Mutating a minibinder against a TetR/AcrR family regulator

The starting design is a 65-residue minibinder with three helices, and it has no confidently modelled position on its target, a TetR/AcrR family transcriptional regulator from Pseudomonadota. All structures and binding effects here are computed, not measured, and may be mistaken.

Target: MEPADLLERCYPGRRSESKKHILRCALALFNEHGVEATTIDTIRAESEMSVGAIYHHFENKEGLVAALYMAALEDQARLREYYLSDISTTREWVYAMVNSYVDWVVSQPDWARFQYQARFAVAKSGF

Starting binder: MSRIKEPFKEFFESFGFTEELREELKEEAEEVLEELKRRLGNVGNDGLNKAVVAEVEEWYEEFFV

Modelled complex:
């Protein structure tokens, strides 16, 4: 029922296929080469999308980074809310807050690695 | 940020993080931290795992120490 892929959870359905494709390529390249070394042109070449198509969805590289970062945050919140949905004590609340984060990192290591490498860039942009 | 500190801070600001609540939860928070270290040891010992442990240790120090 719920998609296994994070981007399918964040952007369900057919209408966002180009956006999701660009984001998947960007995530892979950011993890392989780092955010600083990856340019829009490398993402264009990998995704086989035109520059115009990429700019249709994202203003610049910082926008791509922010979109990936926000998708990761939203997915963390989704898992956190699931853990919080059936608790009754403050003890259980502490467990839910920490364990949802840890379980997310274990299940989404590529997204977690991206998040740690990108956090200064996102903080500077004020997102 | 989405990490542990900001949601935790927001939660306690809503409920009032009293000294009594802090003391009640301290041993539970320590158990959670020790469980985390065991779980991440089972996944491997790379830089990501170290960063996660460090972040949770900072959370523990900020709110319970």
């Amino acid at each position: 029922m719920e998609p296994a892929d994070l981007l399918e959870r964040c952007y369900p359905g057919r209408r966002s296929e180009s956006k999701k494709h660009i984001l998947r390529c960007a995530l892979a390249l950011f993890n392989e080469h780092g955010v600083e070394a990856t340019t829009i042109d490398t993402i264009r070449a990998e995704s086989e999308m035109s520059v115009g198509a990429i700019y249709h969805h994202f203003e610049n590289k910082e926008g791509l980074v922010a979109a990936l970062y926000m998708a990761a945050l939203e997915d963390q919140a989704r898992l956190r809310e699931y853990y919080l949905s059936d608790i009754s004590t403050t003890r259980e609340w502490v467990y839910a807050m920490v364990n949802s984060y840890v379980d997310w990192v274990v299940s989404q290591p590529d997204w977690a690695r991206f998040q740690y490498q990108a956090r200064f860039a996102v903080a500077k942009s004020g997102f | 940020m989405s990490r542990i500190k900001e949601p935790f801070k927001e939660f306690f600001e809503s409920f009032g993080f009293t000294e009594e609540l802090r003391e009640e939860l301290k041993e539970e928070a320590e158990e959670v931290l020790e469980e985390l270290k065991r779980r991440l040891g089972n996944v491997g010992n790379d830089g990501l795992n170290k960063a996660v442990v460090a972040e949770v240790e900072e959370w523990y120090e900020e709110f319970f120490v």

Each step mutates the binder and is compared with the running best, initially the starting design.

What would you expect Asp46Pro and Leu48Val to do to binding?

Result: Probably nothing much. Proline stiffens the loop before helix 3, and valine shortens a hydrophobic side chain in that helix. Neither design docks convincingly, so the original stays.

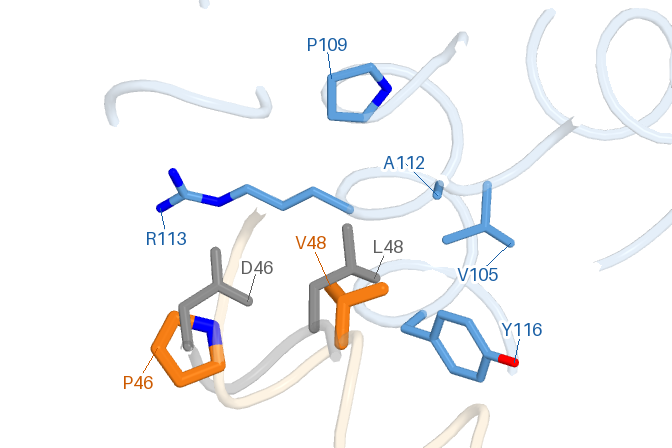
Asp46Pro and Leu48Val near target Val105, Ala112, Arg113 and Tyr116, with old side chains gray, new ones orange and target residues blue. Here and below, any dashes link polar atoms that lie close in one sampled model; a bond that most other predictions lack is treated as absent in the text.

How does Phe8Met affect the predicted favourability of binding?

Result: It goes down. A flexible chain replaces an aromatic ring in helix 1, but without a reliable pose, contacts cannot explain the decline.

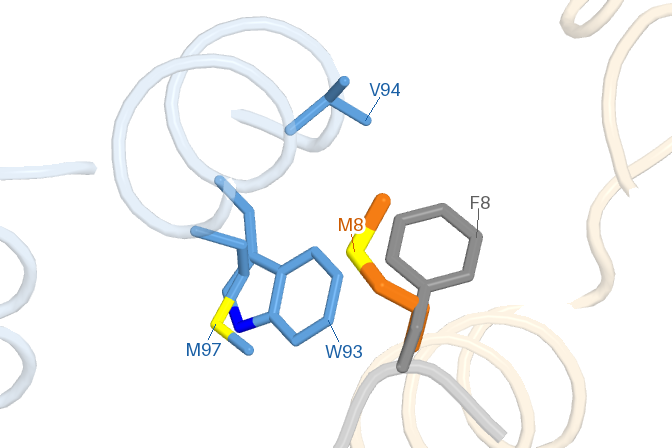
Phe8Met near target Trp93, Val94 and Met97.

Is modelled binding diminished in the Val43Ile, Trp59Met variant?

Result: Yes, diminished. The loop residue grows a little and helix 3 loses a large ring. The placement remains uncertain, and neither mutation can be singled out.

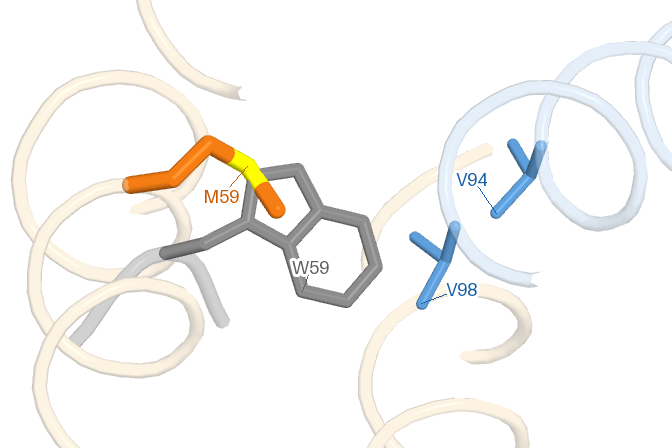
Trp59Met near target Val94 and Val98.

What might Leu48Tyr do to the strength of binding?

Result: Probably weaken it. A bulky aromatic in helix 3 still leaves the binder unsettled, with no dependable contacts to interpret. The starting design remains the running best.

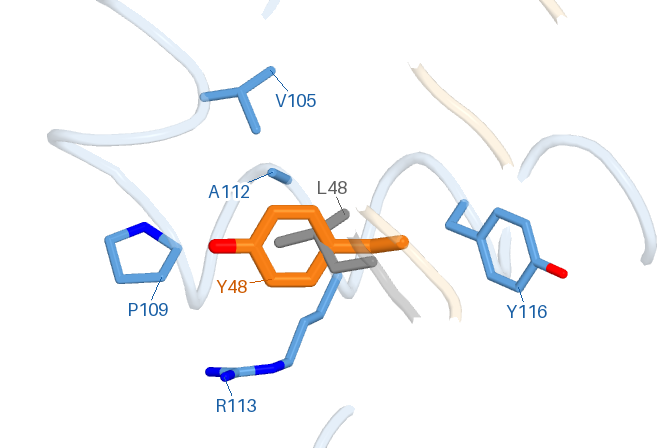
Leu48Tyr near target Val105, Pro109, Ala112, Arg113 and Tyr116.

What happens to the computed favourability of binding with Leu36Ala?

Result: It goes up sharply. The binder now takes a definite position against the target's helices, though Ala36, in helix 2, only grazes target Val102. The gain therefore probably comes from removing bulk: leucine may have held the surfaces apart or altered how the binder's own helices pack. This becomes the running best.

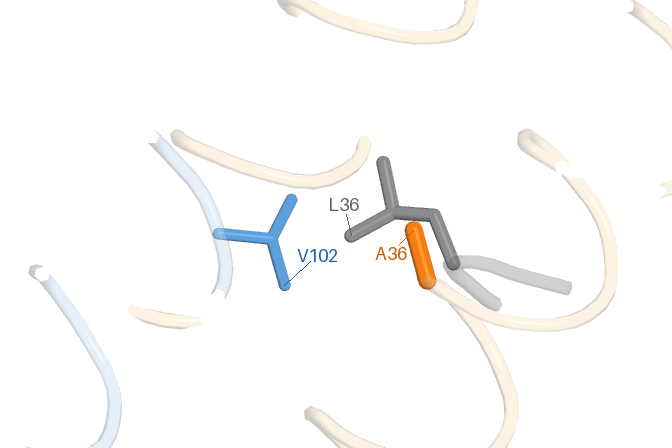
Leu36Ala beside target Val102.

Does Glu28Trp diminish predicted binding?

Result: Yes, it does. Glu28, in helix 2, forms a salt bridge with target Arg91 and rests against Val94. Tryptophan lies against Arg91, Val94 and Tyr95 and hydrogen-bonds to the Arg91 backbone, but cannot pair with its charge. The extra packing apparently fails to repay the lost salt bridge.

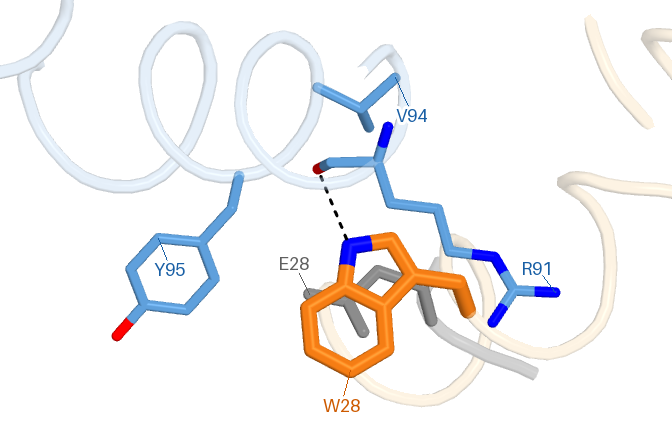
Glu28Trp with target Arg91, Val94 and Tyr95.

What do you expect from Pro7Leu together with Phe11Ile?

Result: Probably no real change in binding. In helix 1, Leu7 keeps proline's contact with target Met97 and also reaches Arg80, while Ile11 keeps the contact with Trp93 and adds Met97. Elsewhere, binder Phe8 meets target Val98, and binder Leu48 and Val52 meet Tyr116. More contacts bring no clear advantage, and the Leu36Ala design stays.

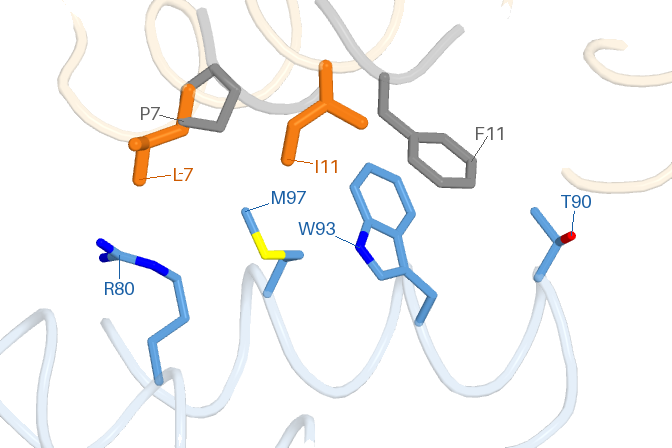
Pro7Leu and Phe11Ile with target Arg80, Thr90, Trp93 and Met97.

How is modelled binding affected by Phe8Arg and Glu61Ala?

Result: It becomes far less favourable, and the pose is no longer reliable. Phe8 sits against target Trp93 and Val94, whereas Glu61 in helix 3 has no consistent partner on the target. A charge on that hydrophobic patch is the likelier cause, though the mutations are not separated.

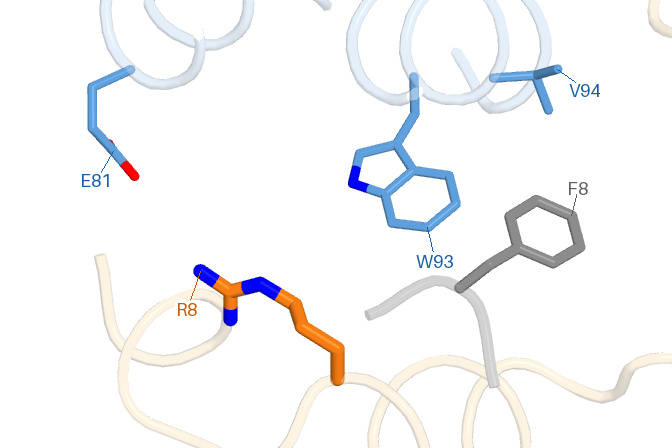
Phe8Arg overlaid on the earlier pose, with target Glu81, Trp93 and Val94.

Is predicted binding diminished in the Val32Leu, Leu48Glu variant?

Result: No; it is enhanced. In helix 2, the longer Leu32 retains target Tyr95 and Val98 and reaches Val94 too. Glu48 keeps leucine's contacts with target Ala112 and Arg113 and trades Val105 for Tyr116. An acid may suit the neighbourhood of Arg113, although no salt bridge appears.

Binder Arg3 also gains a hydrogen bond to target Gln76, while binder Phe8 and Glu28 lose touch with Val94. The credit belongs to the pair, which joins Ala36 in the running best.

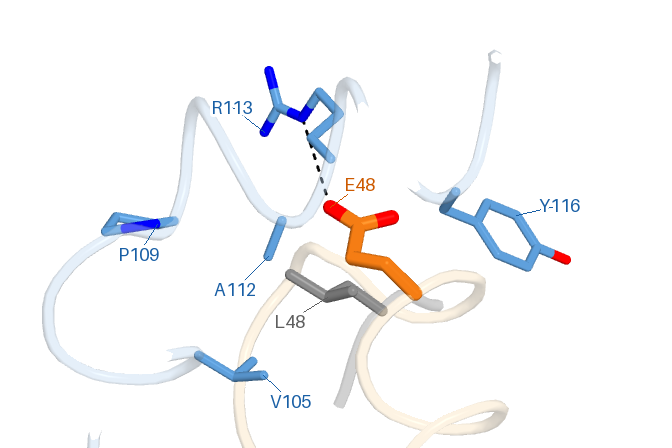
Leu48Glu with target Val105, Pro109, Ala112, Arg113 and Tyr116.

What would Glu28Ile and Val56Ser do to the strength of binding?

Result: Probably weaken it greatly. Isoleucine removes the salt bridge to target Arg91, and serine puts a small polar group where Val56, in helix 3, touches target Val98. Either loss could explain why the binder no longer settles.

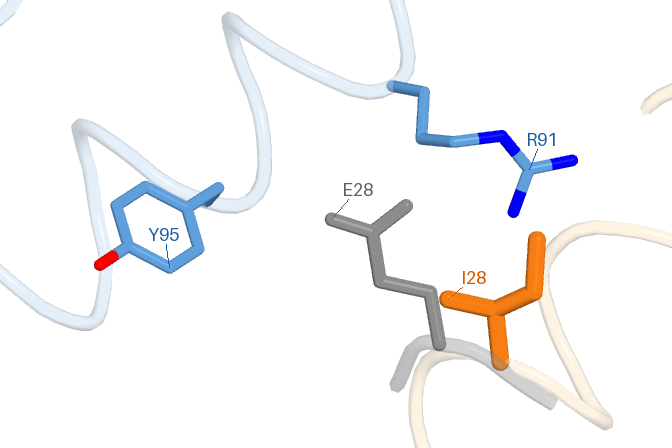
Glu28Ile overlaid on the earlier pose, with target Arg91 and Tyr95.

How do Phe8Lys and Glu24Asp affect the computed favourability of binding?

Result: It drops steeply, leaving the placement uncertain. Lysine puts a charge where Phe8 meets target Trp93, echoing the arginine variant. Glu24, in helix 2, hydrogen-bonds to target Arg91 through backbone, an interaction aspartate could in principle keep, so suspicion falls more on position 8.

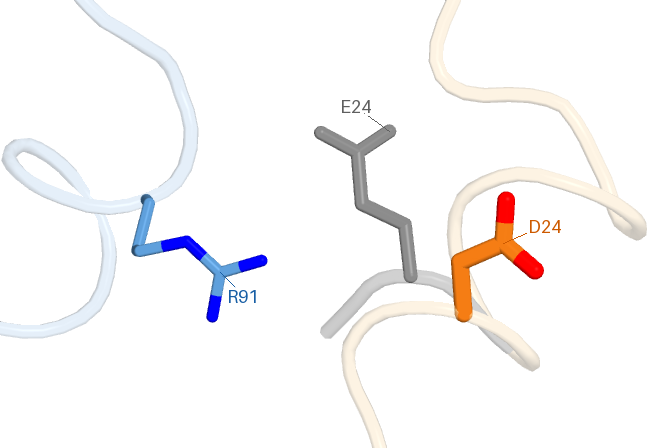
Glu24Asp overlaid on the earlier pose, with target Arg91.

Is modelled binding diminished by Phe8Trp with Arg39Lys?

Result: Yes, severely, and no clear pose survives. Both mutations look conservative. However, tryptophan may be too large for the space beside target Trp93, and lysine may not reproduce the salt bridge that Arg39 makes from helix 2 to target Asp103.

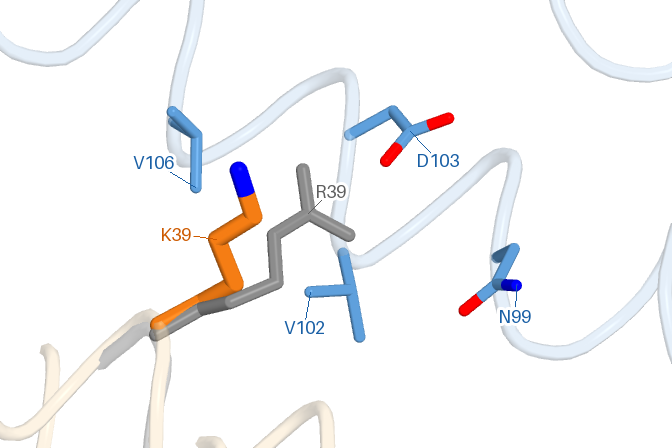
Arg39Lys overlaid on the earlier pose, with target Asn99, Val102, Asp103 and Val106.

What would you expect of Glu48Gln combined with Glu55Phe?

Result: Probably much weaker binding. Helix 3 loses two negative charges, and the docking becomes doubtful. Glutamine keeps the shape of Glu48 but neutralises it beside target Arg113. Glu55 both leans on target Tyr101 and hydrogen-bonds to it, and phenylalanine cannot supply that bond.

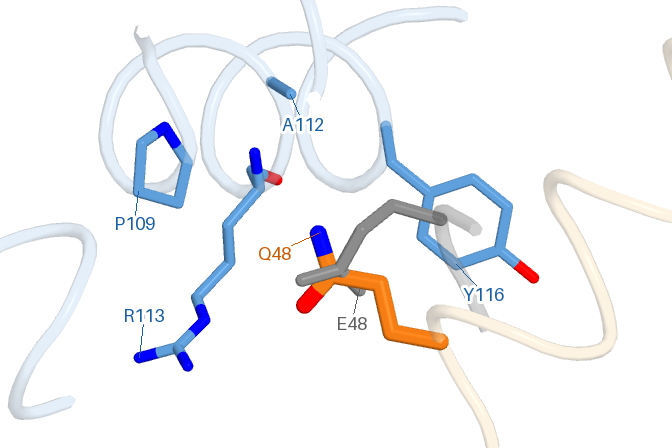
Glu48Gln overlaid on the earlier pose, with target Pro109, Ala112, Arg113 and Tyr116.

Where does the predicted favourability of binding go with Phe8Trp and Phe12Tyr?

Result: A long way down, with no trustworthy pose. These helix 1 rings rest on target Trp93 and Thr90 respectively, and both grow. Trp8 has now appeared in two sharply poorer variants, suggesting that aromatic character alone is not enough, though it always has a companion mutation.

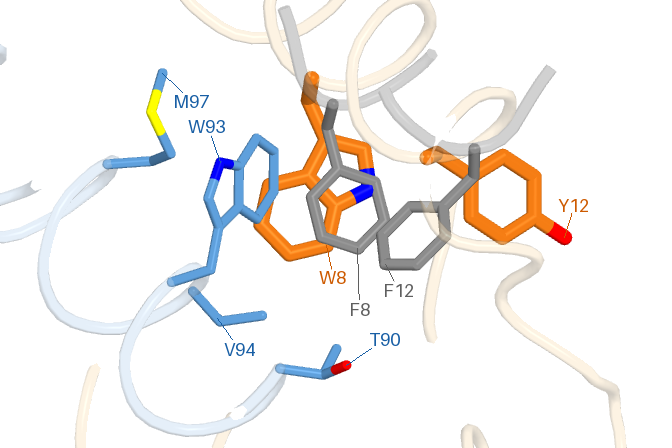
Phe8Trp and Phe12Tyr overlaid on the earlier pose, with target Thr90, Trp93, Val94 and Met97.

Is computed binding diminished in the Phe12His, Glu55Leu variant?

Result: Yes, greatly, and the binder loses its defined position. Histidine makes the ring beside target Thr90 smaller and more polar. Leucine, like phenylalanine before it, gives up the hydrogen bond from position 55 to target Tyr101, a shared loss that may underlie both results.

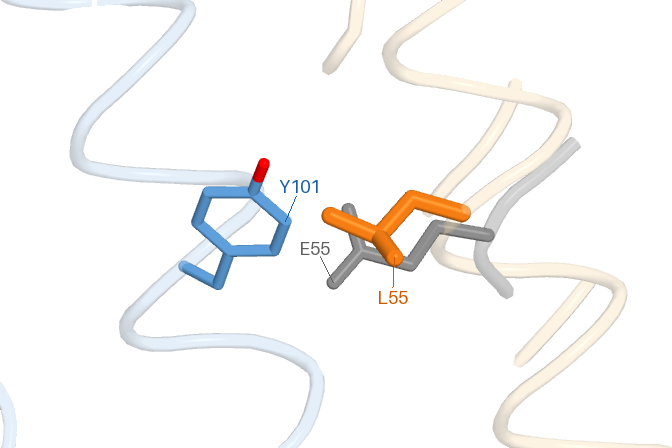
Glu55Leu overlaid on the earlier pose, with target Tyr101.

What might Asn45His and Trp59Arg do to binding?

Result: Probably weaken it a great deal. Asn45 is a loop residue without lasting target contact, whereas Trp59 covers target Val94 and Val98. Replacing that broad ring with a charged chain is the more plausible reason the pose becomes uncertain.

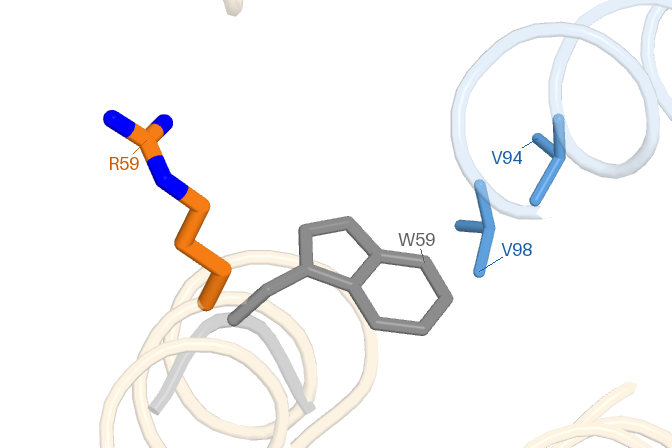
Trp59Arg overlaid on the earlier pose, with target Val94 and Val98.

How does modelled binding respond to Phe8Leu and Leu32Ile?

Result: Its favourability falls sharply, and the docking is again unreliable. Both positions stay hydrophobic, so shape is the likely issue. Leucine lacks the flat ring that meets target Trp93, and isoleucine branches closer to the backbone, perhaps fitting less well against target Val94, Tyr95 and Val98.

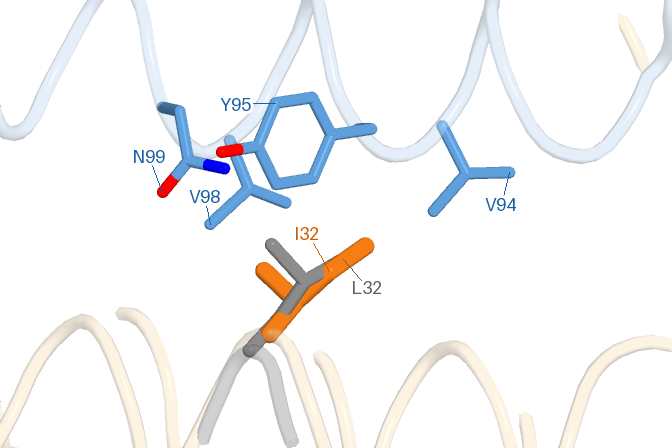
Leu32Ile with target Val94, Tyr95, Val98 and Asn99.

Is predicted binding diminished in the Phe11Tyr, Glu28Asp variant?

Result: No; it is enhanced. Tyr11 rests on target Trp93 just as phenylalanine does. The shorter Asp28 preserves the contact and salt bridge with target Arg91, and now also touches and hydrogen-bonds to Tyr95. Binder Glu31 gains a hydrogen bond to Tyr95 as well, while binder Glu24 loses its backbone hydrogen bond to Arg91 and binder Leu25 leaves Thr90 and Val94.

The new bonds around Tyr95 are a plausible source of the gain, but neither mutation is tested alone. Both are carried forward.

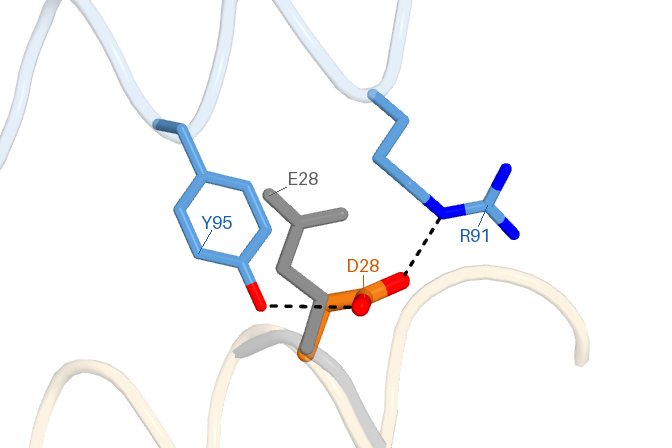
Glu28Asp with target Arg91 and Tyr95.

That design is the overall best, combining Phe11Tyr, Glu28Asp, Val32Leu, Leu36Ala and Leu48Glu. It is predicted to bind far better than the start, with a confidently modelled interface.

Final binder: MSRIKEPFKEYFESFGFTEELREELKEDAEELLEEAKRRLGNVGNDGENKAVVAEVEEWYEEFFV

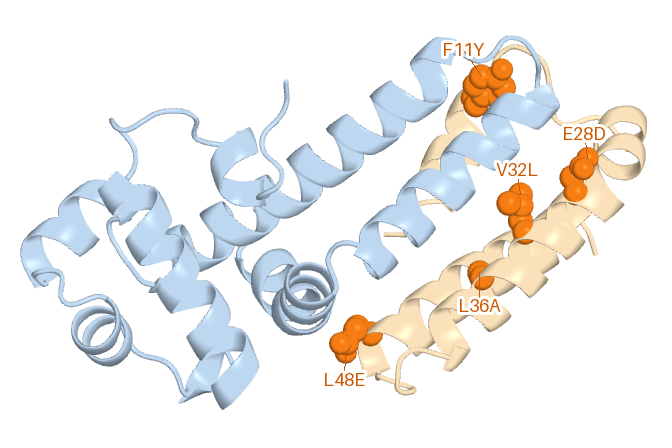
The final complex, with the target pale blue, the binder pale orange and side chains that differ from the start as orange spheres.

For this target, the predictions favor a closely fitted hydrophobic centre. Binder Phe8 and Tyr11 meet target Trp93, Phe12 meets Thr90, and Leu32, Val56 and Trp59 share the patch around Val94 and Val98. Binder Leu40 and Val52 cover target Val105. Position 36, beside target Val102, does best small: Leu36Ala is the only gain traced to a single mutation.

Around that centre, they favor matched polar partners. Binder Glu24 and Asp28 form salt bridges with target Arg91, and Asp28 and Glu31 hydrogen-bond to Tyr95. Binder Arg39 pairs with target Asp103, Glu55 bonds to Tyr101, and Arg3 bonds to Gln76 and Gln115. Binder Glu48 lies against target Ala112, Arg113 and Tyr116.

The predictions argue against restoring bulk at binder position 36, swapping the acids at 28 or 55 for hydrophobic residues, and replacing Phe8 or Trp59, where every variant tried fares worse. Much of that evidence comes from paired mutations, so it is firmer about combinations than about individual side chains.